Designing a minibinder for a DUF86 domain-containing protein from Caldicellulosiruptor

Target sequence: MTLNIDYDKVFQKIEFIKGNLAKLNQLKKIELEDFLNDFRNTESCKYLLQTSIEAIIDICNHIIARNNLGKPSTHADAIRILVKNNIISQEIAAQLVKMVKFRNRIVHLYFEVDNLTLYDILQNNLSDFDKFIDEITGKLAQ

Starting binder sequence: DAEETAREFLLLLDALFDEDGREPPPADEARARELYRRLAEAFRRGEGAEHFSGWSFFWLRAAGERFGEPDEAVERAVEERAR

The predicted pose of the binder on its target:
């Protein structure tokens, strides 16, 4: 399937995610105790994760709209539409759904996010953003 | 086994934490409570944590808080992964 997309808009969002990942990788170098003891570490981590996930959602919705793939009722539904159309793999889609639900929880009210969980994501799951980028750019090169 | 328990629990997340705020069916909540307890027991044996990412661990902890029964084994597993 050849995708109809606004190339400049999609790559602008990808570059935004990559910029955020560079900052998240700087935060990753901070030792756990130091990370927990400074609200600037935890708050910037939340913001960078949130806005990166929002950029992923924007890319997904752009592809769906430009290719008339349906009308998602939720962000998770948008991800499932991309899987159905072989644009992303089921493997990354399963992680993306959990990421979107994470973003939905942290943007509503003053919900407290556990800072140990933030650090775990920071240490172990930044590659999920890279995997999404690789799958999208690989698909666009077809 | 712990892998299947984790997988089934994660399938129930949509029901537990509905995007529109709807309450889960009681059977789904009861099943998720049971699976949470089984996962906590597996974690005490040093098993099962490897089937969770940080994203999915966030939700496991949120479920424990929802149930009013956060388990120390689940909480400790997050700390161990962070190191």
């Amino acid at each position: 399937m050849t995708l109809n997309i606004d190339y400049d808009k999609v790559f602008q969002k990808i570059e935004f995610i990559k910029g955020n990942l560079a900052k998240l990788n700087q935060l990753k170098k901070i030792e756990l105790e130091d990370f927990l003891n400074d609200f600037r570490n935890t708050e910037s981590c939340k913001y960078l994760l949130q806005t990166s996930i929002e950029a992923i959602i924007d890319i997904c919705n752009h592809i769906i709209a430009r290719n008339n793939l349906g009308k998602p009722s939720t962000h998770a539904d948008a991800i499932r539409i991309l899987v159905k159309n072989n644009i992303i793999s089921q493997e990354i889609a399963a992680q993306l759904v959990k990421m979107v639900k994470f973003r939905n929880r942290i943007v509503h009210l003053y919900f407290e996010v556990d800072n140990l969980t933030l650090y775990d994501i920071l240490q172990n799951n930044l590659s999920d953003f890279d995997k999404f980028i690789d799958e999208i750019t690989g698909k666009l090169a077809q | 086994d712990a892998e299947e328990t984790a997988r089934e629990f994660l399938l129930l997340l949509d029901a537990l934490f509905d995007e529109d705020g709807r309450e889960p069916p009681p059977a789904d909540e009861a099943r998720a409570r049971e699976l949470y307890r089984r996962l906590a027991e597996a974690f005490r044996r040093g098993e099962g944590a490897e089937h969770f990412s940080g994203w999915s661990f966030f939700w496991l902890r949120a479920a424990g808080e929802r149930f009013g029964e956060p388990d120390e084994a689940v909480e400790r597993a997050v700390e161990e992964r962070a190191r």

All structures and binding changes described here are computational predictions, not experimental observations.

Q: Would a binder carrying Phe58→Trp be predicted to engage the target better than the parent sequence, meaning the best design so far?

A: No, the two come out about equal. In the binder's third helix, Phe58 rests against the target's Phe102, Arg105, Phe111 and Thr117. Tryptophan keeps all but Phe111, suggesting that a larger ring fits without adding anything. Phe58 stays.

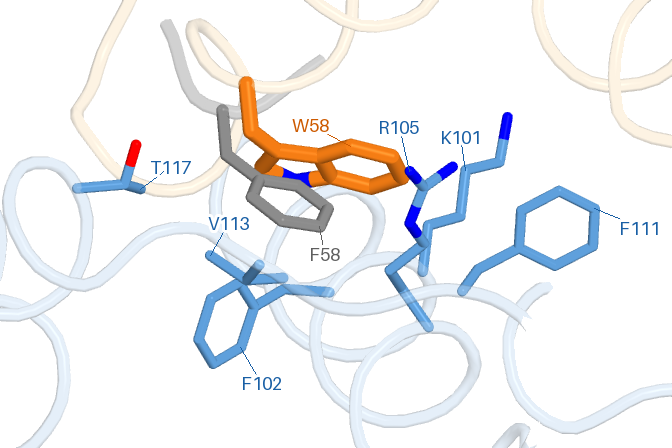
Phe58→Trp near target Phe102, Arg105, Phe111 and Thr117, with the old side chain gray, the new one orange and target residues blue. The close-ups each come from a single predicted structure, whose polar contacts are dashed; the discussion ignores those that don't recur across predictions.

Q: Should I worry that Arg83→Asp might harm predicted binding?

A: Yes, binding is predicted to worsen. Arg83, at the binder's C-terminus, lies against the target's Leu32, which aspartate only grazes. Arginine's long hydrocarbon stem probably suits a leucine better than a short, charged side chain does. Arg83 is kept.

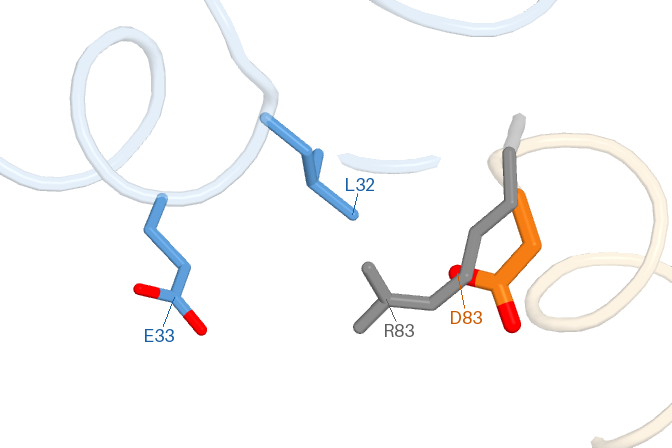
Arg83→Asp with target Leu32 and Glu33.

Q: Would Ala82→Pro strengthen the binder's modelled grip?

A: No, the modelled grip weakens. Ala82, in the binder's fourth helix, sits against the target's Tyr119. Proline loses that contact and merely brushes target Asp120. Lacking a backbone NH, it may disturb the end of the helix. Ala82 remains.

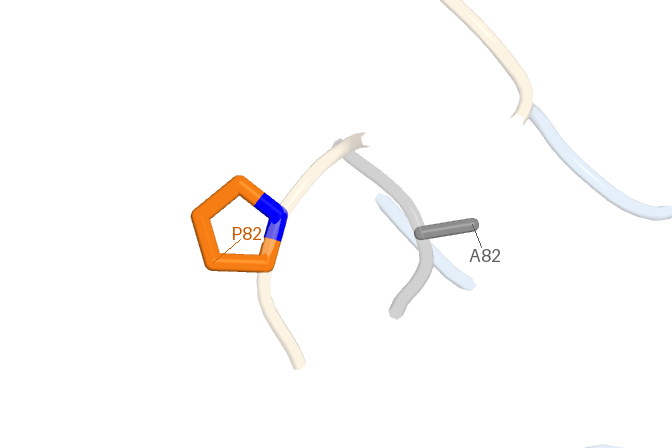
Ala82→Pro, with the old binder laid onto the new pose and no target residue close enough to draw.

Q: Is Phe58→Tyr a gain, a loss or neutral for predicted binding?

A: Neutral. Tyrosine keeps the ring's contacts with target Phe102, Arg105 and Thr117, trades Phe111 for Val113, and hydrogen-bonds to Arg105. The added bond brings no clear benefit, perhaps because it replaces bonds to water. The parent sequence is unchanged.

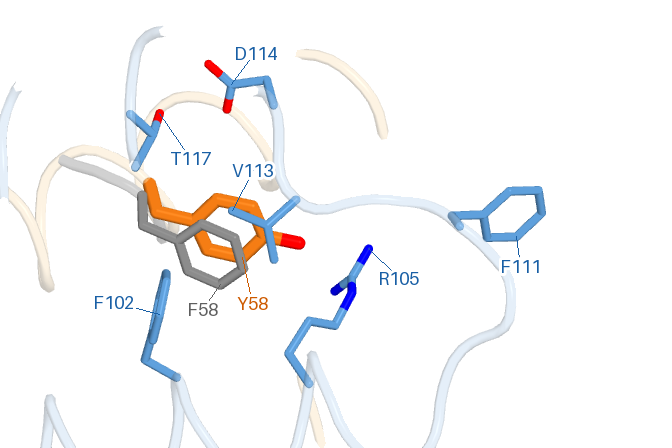
Phe58→Tyr among target Phe102, Arg105, Phe111, Val113 and Thr117.

Q: Is the binder expected to bind better or worse after Arg61→Leu?

A: Neither, it should be similar. Arg61, in the third helix, lies against the target's Asp114, forms a salt bridge with it and hydrogen-bonds to target Thr117. Leucine retains only the packing against Asp114, so the polar links appear dispensable in this parent sequence. With nothing gained, Arg61 stays.

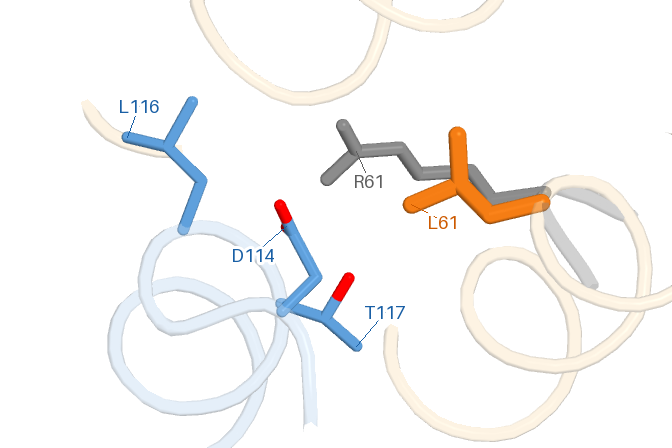
Arg61→Leu beside target Asp114, Leu116 and Thr117.

Q: Would the Phe58→Ala variant be preferred over the parent sequence in the predictions?

A: No, the parent sequence is predicted to bind better. Alanine reaches only Phe102 of the target residues that the ring covered, and binder Leu10 and Ser56 lose contact with target Lys98, though some contacts form elsewhere. Since tryptophan and tyrosine are both tolerated, this site seems to need the bulk of a ring. Phe58 is retained.

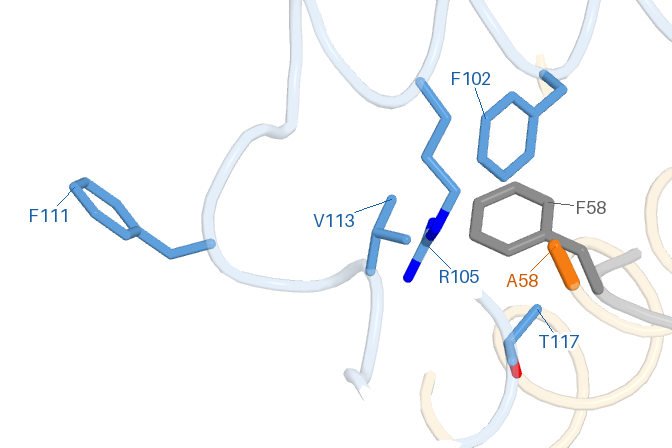
Phe58→Ala with target Phe102, Arg105, Phe111, Val113 and Thr117.

Q: Is there reason to fear that Gly54→Ala will damage predicted binding?

A: No, it is predicted to enhance binding greatly. Gly54, at the start of the third helix, offers only a backbone hydrogen bond to the target's Asn125. Alanine keeps that bond and also nestles against target Asp120, Ile121 and Asn125. Its methyl group probably fills a small gap, and alanine also favors a helix more than glycine does. Elsewhere, binder Glu19 gains a hydrogen bond to the backbone of target His75. This variant becomes the parent sequence.

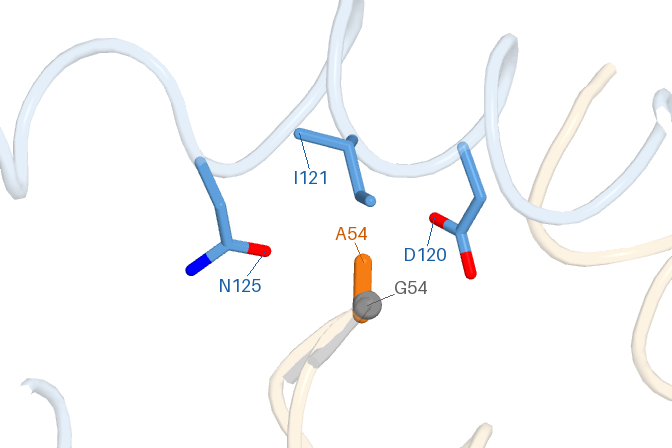
Gly54→Ala next to target Asp120, Ile121 and Asn125.

Q: Would Arg61→His tighten the computed hold on the target?

A: No, the computed hold is much weaker. Histidine touches target Asp114 and Thr117 but makes neither arginine's salt bridge nor its hydrogen bond. Leucine gave up those links without penalty, so their loss alone is an incomplete explanation. The rigid ring may fit poorly, or the links may matter more with Ala54 present. Arg61 is kept.

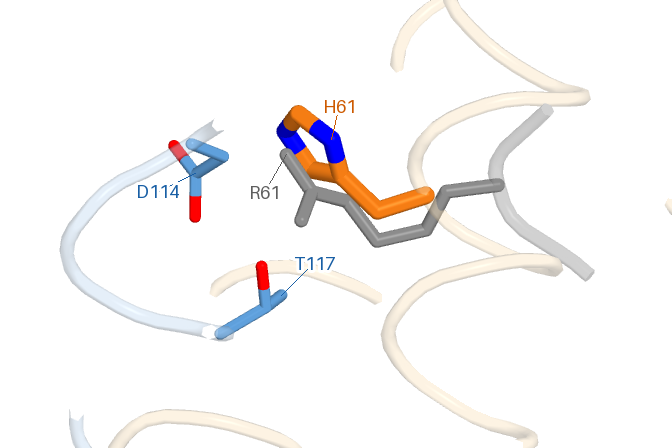
Arg61→His beside target Asp114 and Thr117.

Q: How should Ala40→Ser be labelled for predicted binding: gain, loss or neutral?

A: Loss. Position 40, in the binder's second helix, has no lasting contact with the target as either residue. Binder Arg81 and Ala82 actually gain contacts, so the interface does not explain the result. Serine might make the binder's own helix less stable. Ala40 stays.

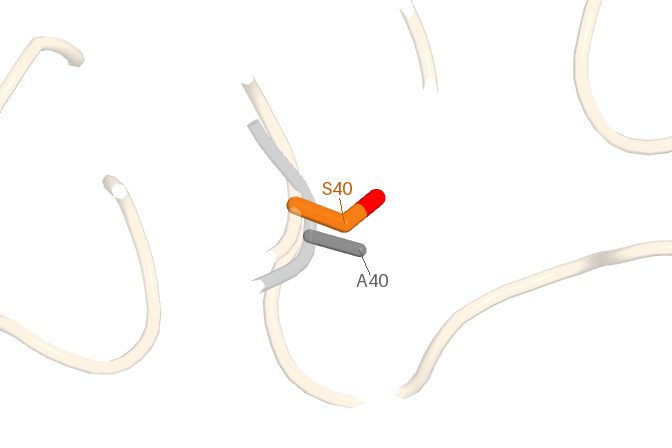
Ala40→Ser, with no target residue near enough to draw.

Q: Would predicted binding be better or worse after Trp59→Ala?

A: Far worse. Trp59, in the third helix, lies against the target's Lys101, Phe102 and Arg105 and hydrogen-bonds to the backbone of target Lys98. With alanine, the binder cannot be placed reliably on the target. The broad indole ring is probably an anchor that a methyl group cannot replace. Trp59 remains.

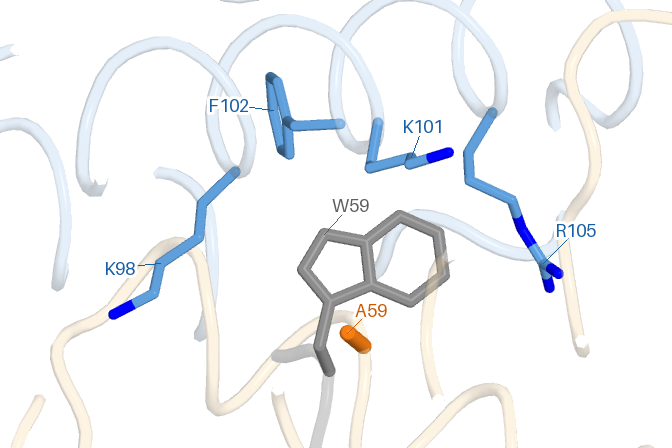
Trp59→Ala with target Lys98, Lys101, Phe102 and Arg105.

Q: Do the predictions prefer the Asp14→Ala variant to the parent sequence?

A: No, they favor the parent sequence. There, Asp14 in the first helix forms a salt bridge with the target's Arg80; in the starting design its partner was target Lys101. Alanine makes no salt bridge and scarcely reaches Lys101, suggesting that this basic patch rewards a negative charge. Asp14 is retained.

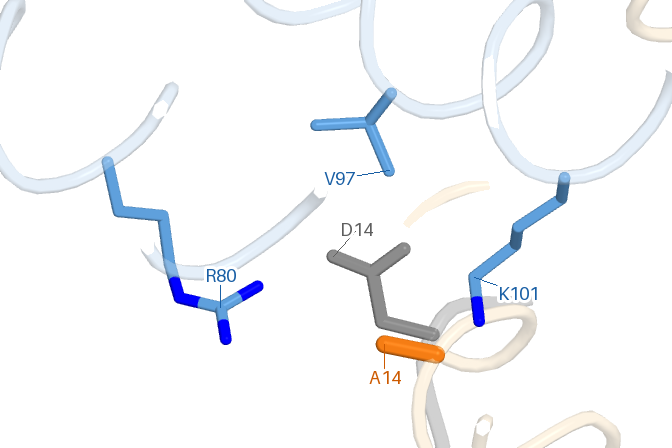
Asp14→Ala near target Arg80, Val97 and Lys101.

Q: Should I be concerned that Ser53→Trp could spoil modelled binding?

A: Yes, binding is predicted to worsen sharply. Ser53, in the loop just before the third helix, hydrogen-bonds to the target's Gln95. The tryptophan variant yields no trustworthy bound arrangement, plausibly because the large ring crowds a spot suited to a small polar group. Ser53 stays.

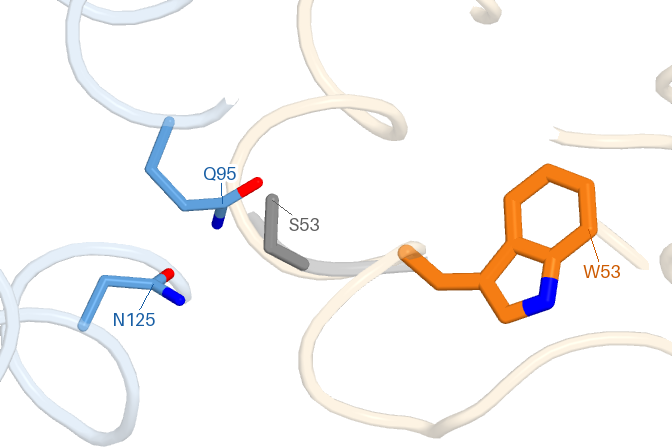
Ser53→Trp with target Gln95 and Asn125.

Q: Would Trp59→Glu be expected to strengthen the binder's grip?

A: No, the predicted grip is far weaker, and the binder's placement becomes uncertain. Glutamate might seem a good match for the target's Lys98, Lys101 and Arg105, but it fares badly just as alanine does. The site apparently needs a broad surface against Phe102 and the hydrocarbon stems of those basic residues. Trp59 is kept.

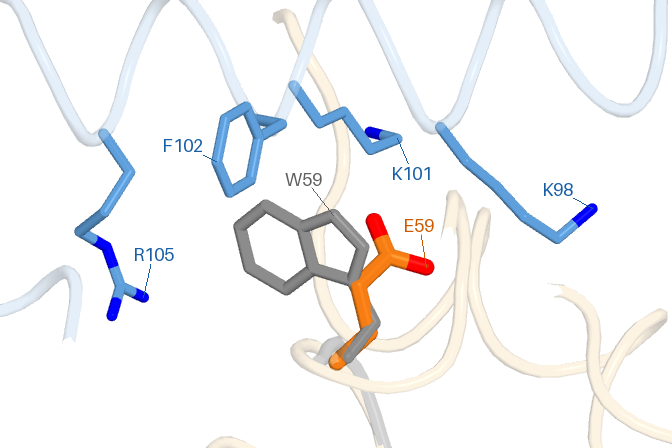
Trp59→Glu laid onto the earlier design's pose, with target Lys98, Lys101, Phe102 and Arg105.

Q: Does Arg61→Lys count as a predicted gain, loss or neutral change?

A: Loss. Lysine preserves the salt bridge to target Asp114 but drops the hydrogen bond to Thr117. With Ala54 present, both lysine and histidine fall short, so arginine's ability to reach both partners may help. The neutral leucine result, obtained with Gly54, keeps that inference tentative. Arg61 remains.

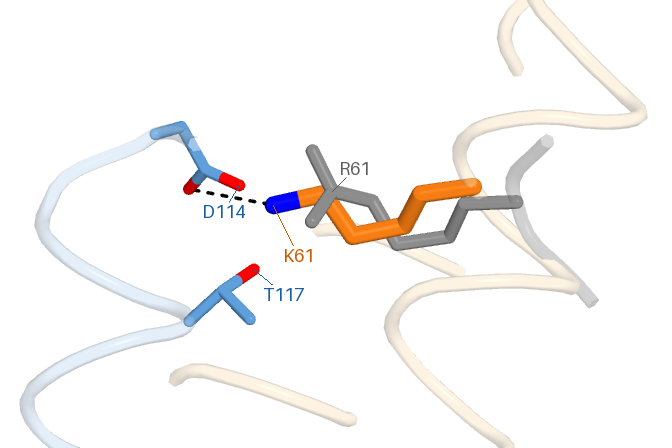
Arg61→Lys beside target Asp114 and Thr117.

Q: After Val78→Trp, is binding predicted to be better or worse?

A: Neither, it should be about the same. Val78, in the fourth helix, touches the target's Leu116. Tryptophan keeps that contact, reaches target Thr117 and hydrogen-bonds to target Asp120, while binder Arg81 loses a backbone hydrogen bond to target Asn124. There seems to be room for a large residue here but little reward. Val78 stays.

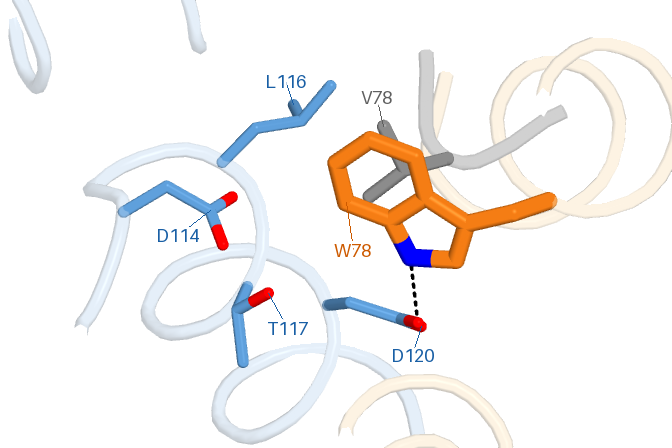
Val78→Trp among target Asp114, Leu116, Thr117 and Asp120.

Q: Would the Phe57→Leu variant be favored over the parent sequence for engaging the target?

A: Yes, it is predicted to bind better. Phe57, in the third helix, has no persistent target contact, and leucine only skims target Asp120. Elsewhere, binder Asp14, Trp55 and Val78 gain packing against target Lys101, Lys98 and Asp120, respectively, while binder Arg81 loses its backbone bond to Asn124. The benefit is probably indirect, with the smaller side chain letting the binder settle differently. This variant, carrying Ala54 and Leu57, becomes the parent sequence.

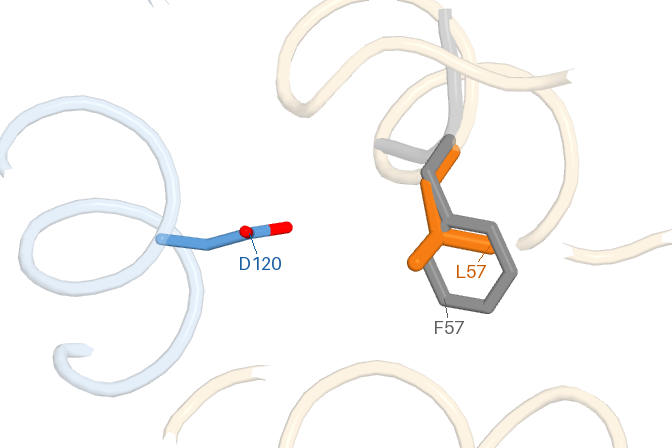
Phe57→Leu near target Asp120.

Q: Need I worry that Leu10→Ile will hurt computed binding?

A: No, computed binding is essentially unchanged. Both residues lie against the target's Lys98 from the binder's first helix. Binder Trp55 loses its contact with Lys98, and binder Glu19 gains a hydrogen bond to target Asn104. Either hydrophobic shape seems adequate, and Leu10 is retained.

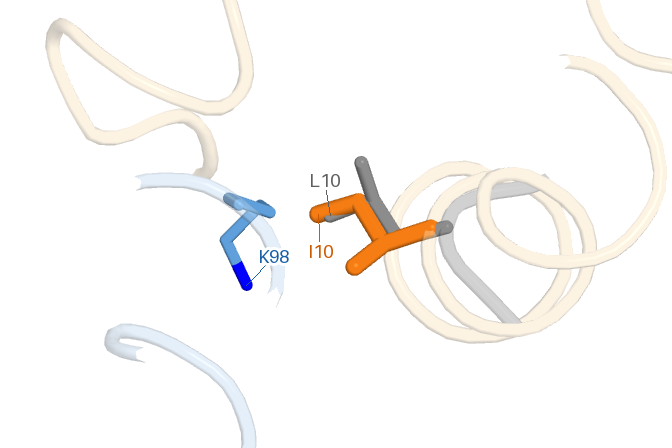
Leu10→Ile beside target Lys98.

Q: Would Ala62→Leu give the binder a stronger predicted grip?

A: No, the predicted grip weakens. Ala62, in the third helix, is only just in touch with the target's Arg105. Leucine makes fuller contact, but binder Trp55 and Val78 lose their packing against target Lys98 and Asp120. The extra bulk may nudge the binder out of its better fit. Ala62 stays.

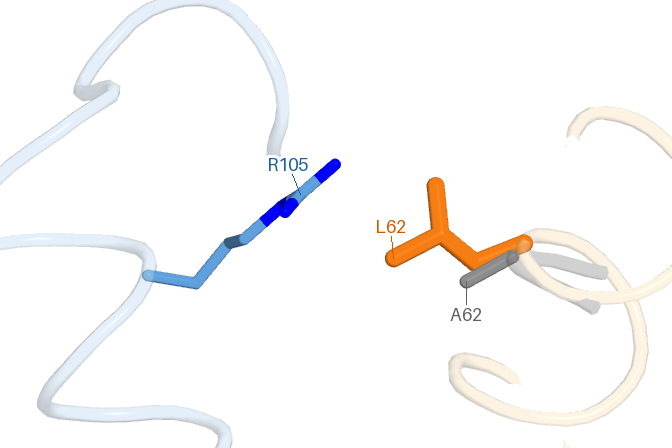
Ala62→Leu beside target Arg105.

The best design overall carries Gly54→Ala + Phe57→Leu and is predicted to bind far better than the starting binder, with a confidently modelled interface.

Final binder sequence: DAEETAREFLLLLDALFDEDGREPPPADEARARELYRRLAEAFRRGEGAEHFSAWSLFWLRAAGERFGEPDEAVERAVEERAR

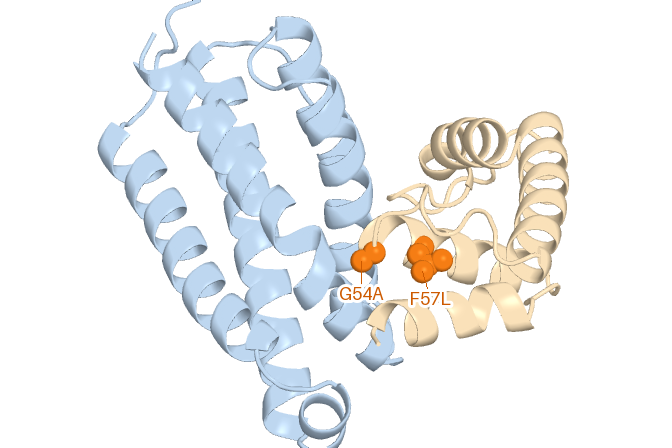
The whole final complex, with the target pale blue, the binder pale orange and the side chains that differ from the start shown as orange spheres.

For this target, the predictions favor an interface built around the binder's third helix. Trp59 covers target Lys98, Lys101, Phe102 and Arg105, and an aromatic residue at 58, whether phenylalanine, tyrosine or tryptophan, covers Phe102, Arg105 and Thr117. Binder Trp55 sits among target Ile53, Met99, Phe102, Ile121 and Phe129 and hydrogen-bonds to Asp128; it looks central, although no variant tests it. Alanine at 54, against target Asp120, Ile121 and Asn125, gives the largest predicted gain, and leucine is preferred to phenylalanine at 57.

Around this core, the predictions favor a small polar Ser53 for target Gln95, an acidic Asp14 for target Arg80 and Lys101, and Arg61 for target Asp114 and Thr117, though leucine matches arginine in the Gly54 binder. Positions 10 and 78 accept the alternative hydrophobic residues tried.

The predictions argue against removing the rings at 58 or 59, adding bulk at 53 or 62, and removing the charge at 14. They also disfavor histidine or lysine at 61, serine at 40, proline at 82 and aspartate at 83. Extra contacts alone do not ensure better predicted binding, and a side chain that fills a small gap without displacing its neighbors appears to serve best.